Engineer: Our target is an ArsR/SmtB family transcription factor from Actinomycetes, possibly just one domain of it. The binder is an antibody Fv, numbered sequentially along each chain.

Target: MSTAADRAELAPAAAAARVDVVLAALAEPVRRRLLEHLGGAERAAGELVAAAADEFGISQPATSQHLRVLREAGVVVVRTDGPRRLYRVEPQGLSVVEGWLARFLDPFAQPLDALETELVRGRRDRRRGAQRSTGGTEATGT

Starting Fv: VH: QVQLQESGPGLVKPSQTLSLTCSFSGFSLDDDDVSVGWIRQPSGKGLEWLAHIYWDDKKVYNPSLKSRLTISKDTSKNQVSLKITSVTAADTAVYFCARANEIYSAFESWGQGTLVTVSS VL: DIQMTQSTSSLSASVGDRVTITCRASQSIGKELNWYQQKPGKAVKLLIYWASSLHSGVPSRFSGSGSGTDYTLTISSLQQEDFATYFCQQQYIWPLTFGQGTKLEIK

Structure prediction before any mutation:
């Protein structure tokens, strides 16, 4: 917990720059489809290039450029296994956008604030537990 | 316009060291998308991979020749070099350098090759 | 090491023929297979990568197929410029290895 909290906060300008880079990488439909082809697995680069050619009719150089954009954005990583290049999604690379989006999608993204303490009542309109951040709130706003 | 060109001595005597240079243009070995490999072909025979060098200076050698091979790069000159020590007639071949794309590791662009003959 | 075997060292064919060249790996290589074309005095050209994907600029009469240990290169209607030697190559494990080549000659 403390390790994640220690590095969750970026300077506002740096956090905005990271969001910009990741959003630009995700704006292209081909790049989103490449992420979907990867899913939660590792896949050989040749498989991704072949899939992009089949689905979008794009060339190998174009697909290589898309994979480079994703890698430079930190959204995918590559490792070598002998002569093979294996790609996978890097969830840490997406976390800054996830955190930024959470500010708008979850009306309880603010810290669990104190509820009125003096009321005895049903739980349905009650207080929020004090400190429970629901997961994914480490990213700060842009 | 990726282009590669090999240069070498043409003729080398047995037991000497064969030195080859690959000069290239249209890409840089500072780029983490590429690597350069050396392949040779004896007359009338198949292709034999010798060595690979990556942008981060990782080197991989064919185990059958590893004790005799040294690959190196000079990124400022866009050159890759290969040395083969203690040559014999079995090292007579056309030597190619080729760029491999990190995406699928295939040899996408090849030089024209340079013939090296090992003869007394 | 993975041995790559092209059982046919030489084929004779005529312009317009359909030609199939085979390549067998000594173990499964997961479609990590490339095909190259070599002509005398010319740079070697990559034709097919990942068993079946056509490299940029390669005519569509070339196609590749296969999986596991057995792979083929097909030329659907042979042209004059296709007379050459063809090599398969695996990239599944080090060392990289090539088939011995299949020379395609004019009948």
């Amino acid at each position: 917990m403390s390790t994640a909290a220690d590095r969750a906060e970026l300077a506002p300008a740096a956090a905005a720059a990271r969001v910009d880079v990741v959003l630009a990488a995700l704006a292209e439909p081909v790049r989103r489809r490449l992420l979907e082809h990867l899913g939660g697995a590792e896949r050989a680069a040749g498989e991704l290039v072949a899939a992009a050619a089949d689905e979008f009719g794009i060339s190998q150089p174009a697909t290589s450029q898309h994979l480079r954009v994703l890698r430079e954005a930190g959204v995918v990583v590559v490792r070598t296994d002998g002569p093979r290049r294996l790609y996978r999604v890097e969830p840490q690379g997406l976390s800054v956008v996830e955190g930024w989006l959470a500010r708008f999608l979850d009306p309880f993204a603010q810290p669990l604030d104190a509820l009125e303490t003096e009321l005895v009542r049903g739980r349905r309109d009650r207080r929020r537990g004090a400190q429970r951040s629901t997961g994914g709130t480490e990213a700060t706003g842009t | 316009q990726v282009q590669l060109q090999e240069s070498g001595p043409g003729l080398v005597k047995p037991s000497q060291t064969l030195s080859l240079t690959c000069s290239f243009s249209g890409f840089s070995l500072d780029d983490d998308d590429v690597s350069v490999g050396w392949i040779r072909q004896p007359s009338g025979k198949g292709l034999e991979w010798l060595a690979h060098i990556y942008w981060d200076d990782k080197k991989v050698y064919n185990p059958s020749l590893k004790s005799r091979l040294t690959i190196s790069k000079d990124t400022s000159k866009n050159q890759v070099s290969l040395k083969i020590t203690s040559v014999t007639a079995a090292d007579t071949a056309v030597y190619f350098c080729a760029r491999a794309n990190e995406i699928y590791s295939a040899f996408e662009s090849w030089g024209q090759g340079t013939l090296v003959t090992v003869s007394s | 090491d993975i041995q790559m075997t092209q059982s046919t060292s030489s084929l004779s064919a005529s312009v317009g023929d359909r030609v199939t060249i085979t390549c067998r790996a000594s173990q499964s290589i997961g479609k990590e297979l490339n095909w190259y074309q070599q002509k005398p005095g010319k740079a070697v050209k990559l034709l097919i990568y990942w068993a079946s994907s056509l490299h940029s600029g390669v005519p569509s009469r070339f196609s590749g197929s296969g999986s596991g240990t057995d792979y083929t290169l097909t030329i659907s209607s042979l042209q004059q410029e296709d007379f050459a030697t063809y090599f398969c190559q695996q990239q599944y494990i080090w060392p990289l290895t090539f088939g011995q080549g299949t020379k395609l000659e004019i009948k």

What is the site like?

Analyst: Every structure and binding verdict here comes from computation, not measurement. The site includes helices bearing target V49, Q60, S64, R68 and R71, a loop with G82 and P83, and a strand with R84 and R85. It offers positive charge alongside small nonpolar patches.

Engineer: The first mutant is VL E32R+S53R+I93K. VL E32 rests against target R84, while VL S53 and I93 graze target A50 and P83, respectively. Would swapping our baseline, the starting Fv, for this mutant improve our hit?

Analyst: No, a large predicted setback. No reliable pose emerges, so the new contacts are unknown. Adding positive charges against an arginine-rich surface probably causes repulsion, though no single substitution can be blamed.

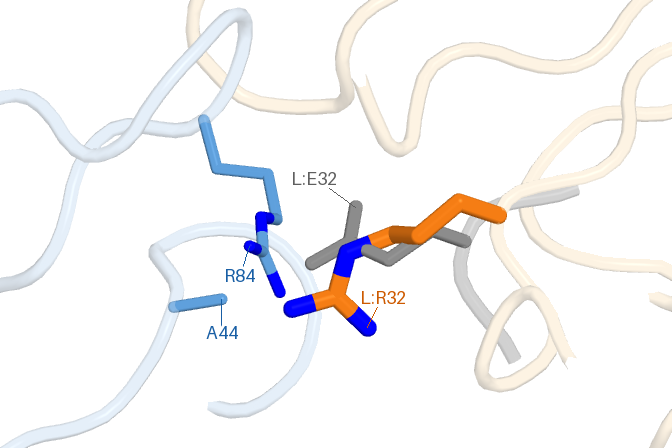
VL E32R near target A44 and R84, with the old side chain gray, the new one orange and target residues blue. Each close-up shows one of several predicted models, with close polar atoms joined by dashes; a bond that most other predictions lack is treated as absent in the text.

Engineer: VH D33 forms a salt bridge with target R71, and VL L96 lies against target P83. Verdict on VH D33L + VL L96K?

Analyst: Detrimental, by prediction, and the binder cannot be placed with confidence. Removing an acid beside arginine could hurt, as could putting a charge against nonpolar proline.

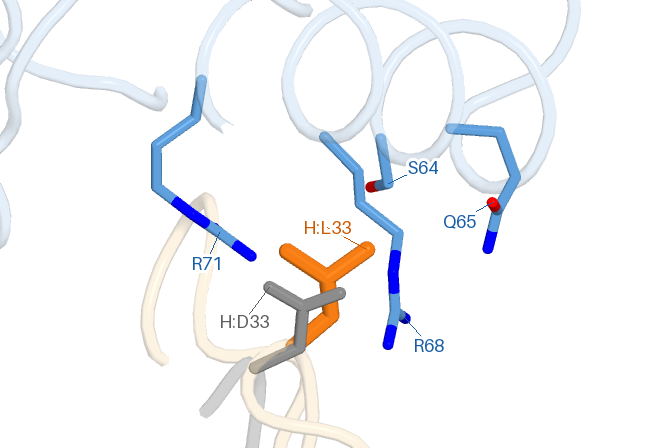
VH D33L with target S64, Q65, R68 and R71.

Engineer: VH S105 hydrogen-bonds to the backbone of target P83, and framework residue VL Y49 touches target V49 and Q60. Is VH S105Y + VL Y49L likely to harm binding?

Analyst: No, it is predicted to be neutral. The new tyrosine lies along target P83, R84 and R85, hydrogen-bonding to R85, and VL W94 gains a hydrogen bond to the target G82 backbone. The leucine keeps only target Q60, so gains and losses may cancel.

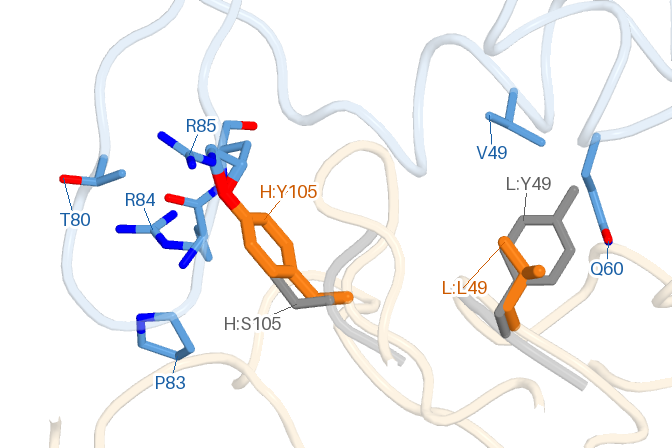
VH S105Y + VL Y49L with target V49, Q60, P83, R84 and R85.

Engineer: VH D32, in CDR-H1, pairs with target R68. Is binding better after VH D32S, or not?

Analyst: Not better; essentially unchanged in the prediction. Serine only brushes target R71, which suggests the lost salt bridge is dispensable. The starting Fv remains the baseline.

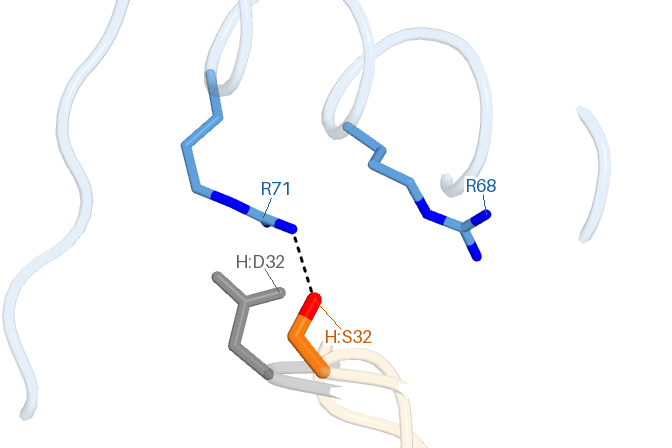
VH D32S with target R68 and R71.

Engineer: Next is VH D33E+I103M + VL G30E. VH D33 pairs with target R71, VH I103 in CDR-H3 contacts target A45 and S64, and VL G30 in CDR-L1 has no stable partner. Would this swap improve our hit?

Analyst: Yes, a predicted improvement, and it becomes the baseline. VH E33 bridges both target R68 and R71 and hydrogen-bonds to S64. VH M103 meets target S64 and L67, and VL E30 forms a salt bridge with target R84. Longer reach and an extra acid plausibly suit these arginines, but the contributions cannot be separated.

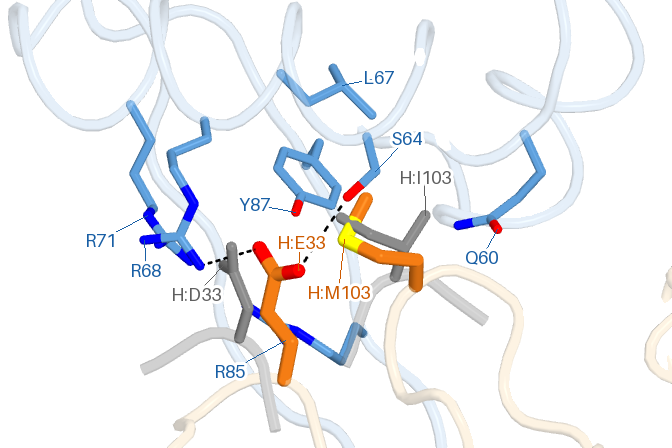
VH D33E+I103M with target S64, L67, R68 and R71.

Engineer: In this baseline, VH E102 leans on target R85, VL Y49 on target V49, and VL L96 on target P83. Verdict on VH E102P + VL Y49R+L96I?

Analyst: Predicted to be detrimental. The proline makes a backbone hydrogen bond to target R85, but the arginine only skims target V49 and Q60, and the isoleucine has no lasting contact. Poorer nonpolar packing may be responsible, or proline may constrain CDR-H3.

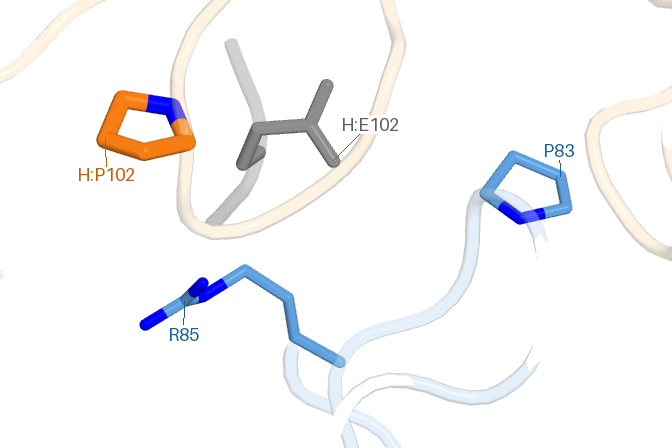
VH E102P with target P83 and R85.

Engineer: VH D32 now pairs with target R71. Is reversing its charge with D32K likely to be harmful?

Analyst: No, the expected effect is neutral. Lysine makes no persistent contact and perhaps turns toward solvent. As with serine, the design seems to manage without this acid.

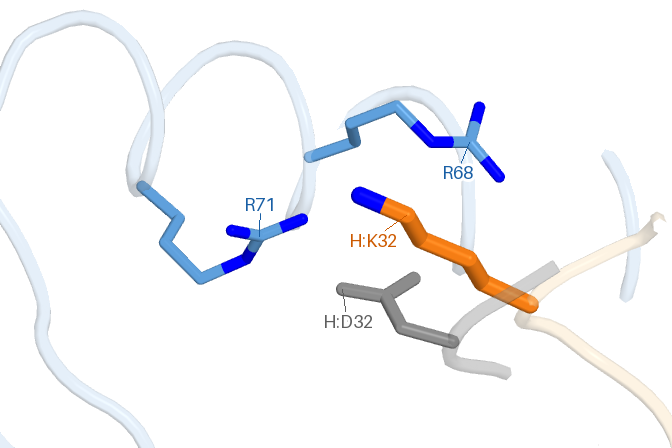
VH D32K with target R68 and R71.

Engineer: VH S105 now only grazes target P83. Is binding better after VH S105A?

Analyst: Not better; modelled binding is about the same. Alanine keeps that faint contact, so the serine hydroxyl appears to add little.

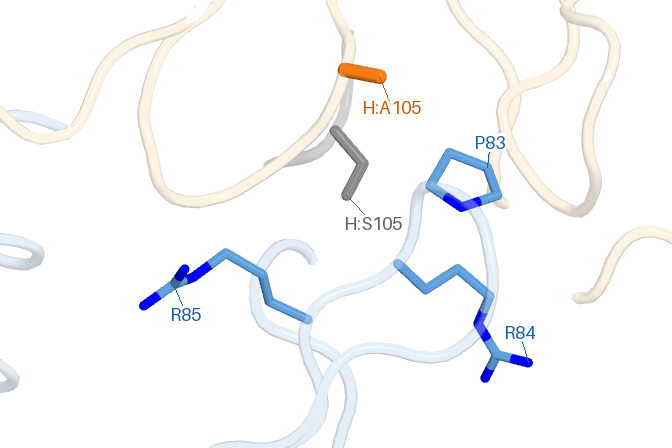
VH S105A with target P83, R84 and R85.

Engineer: VL E32 sits against target R84, and VL W94 in CDR-L3 covers target G82 and P83. Would trading the baseline for VL E32A+W94Y improve our hit?

Analyst: No, a computed setback, and the pose changes. Alanine loses touch with the target, while tyrosine lies against target S59 and hydrogen-bonds to the Q60 backbone. One or both original residues probably help hold the Fv at the target loop.

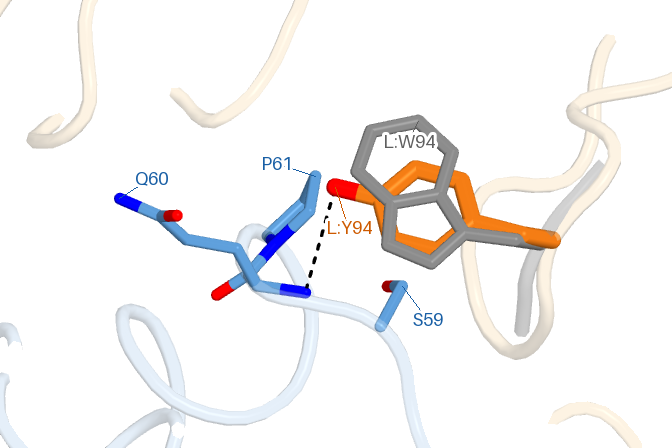
VL W94Y with target S59, Q60 and P61, the old binder overlaid on the new pose.

Engineer: VH E108, in CDR-H3, just reaches target Q60. Verdict on VH E108S?

Analyst: Neutral, as predicted binding goes. Serine has no steady partner, and the lost contact was probably too marginal to matter.

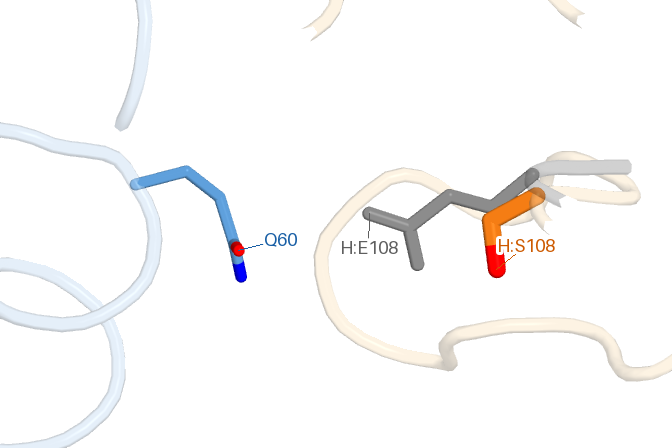
VH E108S with target Q60.

Engineer: VH E102 rests on target R85, and VL L96 on target P83. Is VH E102Y + VL L96F likely to be harmful?

Analyst: Yes, it is predicted to be very harmful. There is no trustworthy pose to explain why. The aromatic rings might crowd the target loop and neighboring strand, but either substitution could be responsible.

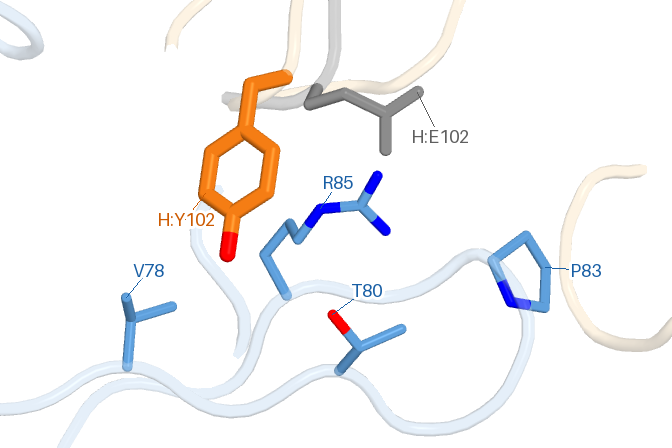
VH E102Y with target V78, T80, P83 and R85.

Engineer: VL I93, in CDR-L3, has only a glancing contact with target P83. Is binding better after VL I93S, or not?

Analyst: Better, yes, in the prediction, so it joins the baseline. Serine still only grazes the proline, and the changes appear elsewhere. VH D32 gains a salt bridge to target R85, VH M103 trades target L67 for Q60 and R85, and VH E102 stops packing against target R85. A smaller, polar side chain may let the Fv settle differently, though its own contacts do not explain the gain.

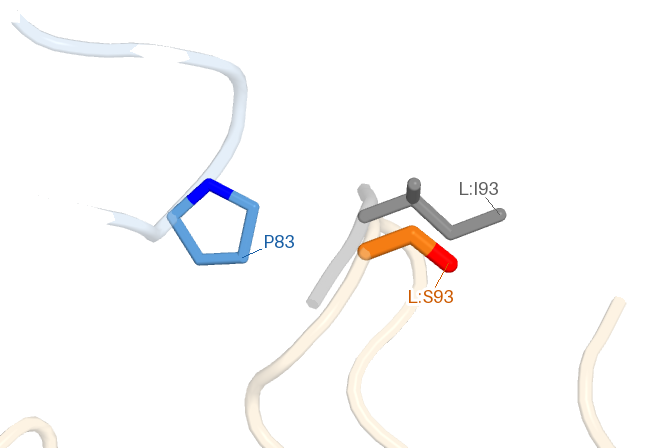
VL I93S with target P83.

Engineer: VH D32 now bridges target R71 and R85, with a backbone hydrogen bond to R85. VL E30 pairs with target R84, and VL Y92 lies against that same arginine. Would switching to VH D32I + VL E30P+Y92E improve our hit?

Analyst: No, a predicted setback. VL E92 keeps the packing and adds a salt bridge to target R84, and VH S105 gains a hydrogen bond to the target P83 backbone. However, neither the isoleucine nor the new proline holds a contact. VL E32 also loses its bridge to target R84, VL Q91 its packing with target P83, and VH M103 its packing with target R85. Those losses seem to outweigh the gains.

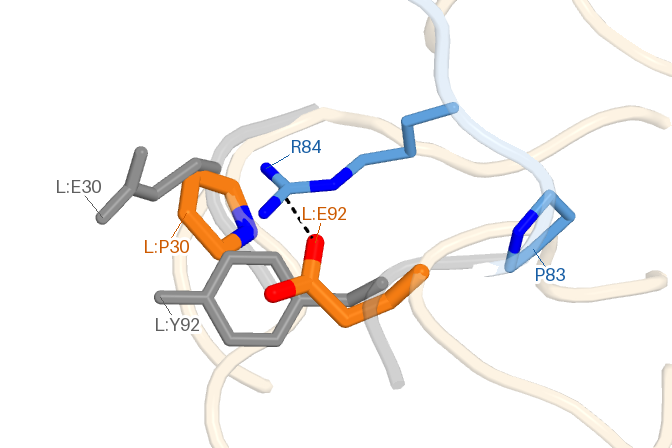
VL E30P+Y92E with target P83 and R84.

Engineer: In CDR-H3, VH A100 has no stable target contact, while VH Y104 touches target V49 and Q60. Verdict on VH A100N+Y104L?

Analyst: Beneficial, by prediction, and both are carried forward. Asparagine also lacks a steady partner, and leucine keeps only target Q60, so these contacts do not account for the gain. A more suitable loop shape is one possibility.

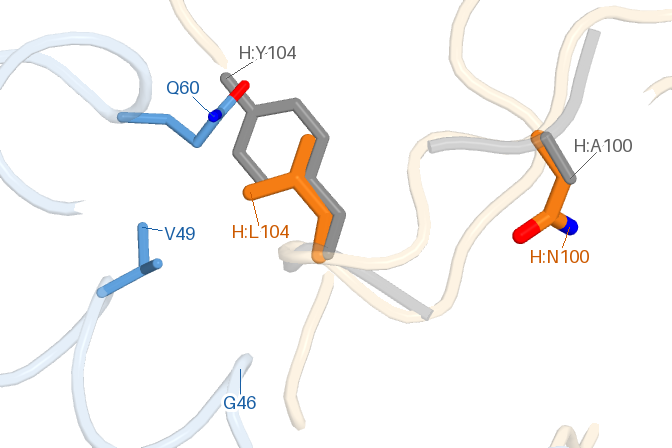
VH A100N+Y104L with target G46, V49 and Q60.

Engineer: VH E102 now lightly brushes target A45, P83 and R85. Is VH E102R likely to be harmful?

Analyst: No, it is computed to be neutral, and the baseline stays. Arginine hydrogen-bonds to target T80 but sits near the like charge of target R85, so the effects may offset each other.

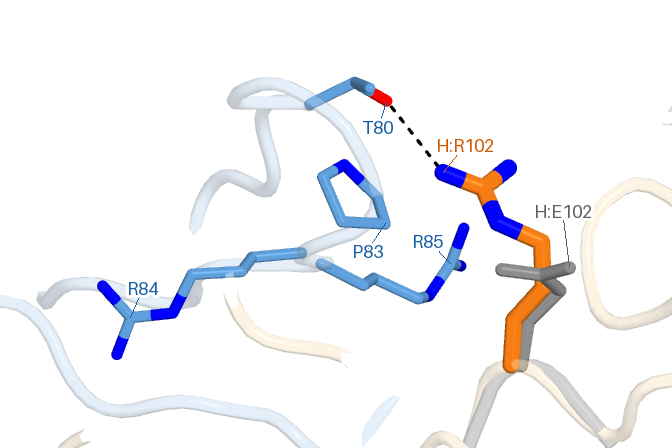
VH E102R with target T80, P83, R84 and R85.

Engineer: Which design comes out best overall?

Analyst: The one carrying VH D33E+A100N+I103M+Y104L + VL G30E+I93S. It is predicted to bind far better than the start, with a confidently modelled interface.

Final Fv: VH: QVQLQESGPGLVKPSQTLSLTCSFSGFSLDDDEVSVGWIRQPSGKGLEWLAHIYWDDKKVYNPSLKSRLTISKDTSKNQVSLKITSVTAADTAVYFCARNNEMLSAFESWGQGTLVTVSS VL: DIQMTQSTSSLSASVGDRVTITCRASQSIEKELNWYQQKPGKAVKLLIYWASSLHSGVPSRFSGSGSGTDYTLTISSLQQEDFATYFCQQQYSWPLTFGQGTKLEIK

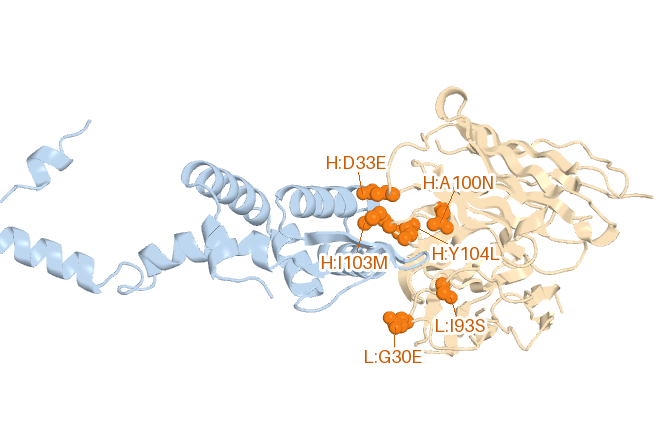
The final complex, with the target pale blue, the binder pale orange and side chains that differ from the start as orange spheres.

Engineer: So what does this target want from a binder?

Analyst: The predictions favor acids facing its arginines. In the final model, VL E30 and E32 pair with target R84, and VH E33 with target R68. VH D32 bridges target R71 and R85, although earlier baselines tolerate its replacement.

They also favor nonpolar and aromatic packing. Flexible VH M103 contacts target A45, V49, Q60, S64, R85 and Y87, and its backbone bonds to that of target G46. VH L104 and the hydrogen-bonding N101 meet target Q60. VL Y49 and W50 cover the region from target A44 to A50, VL Q91, W94 and L96 surround target P83, and VL Y92 lies against target R84. At VL 93, serine is preferred over isoleucine, the only gain traced to a single substitution. VH 102, 105 and 108 tolerate some change.

The predictions argue against loading VL with positive charge or stripping the contacts around target P83 and R84. Every mutant replacing VL L96 fares worse, so keeping that leucine is prudent, though it is never changed alone.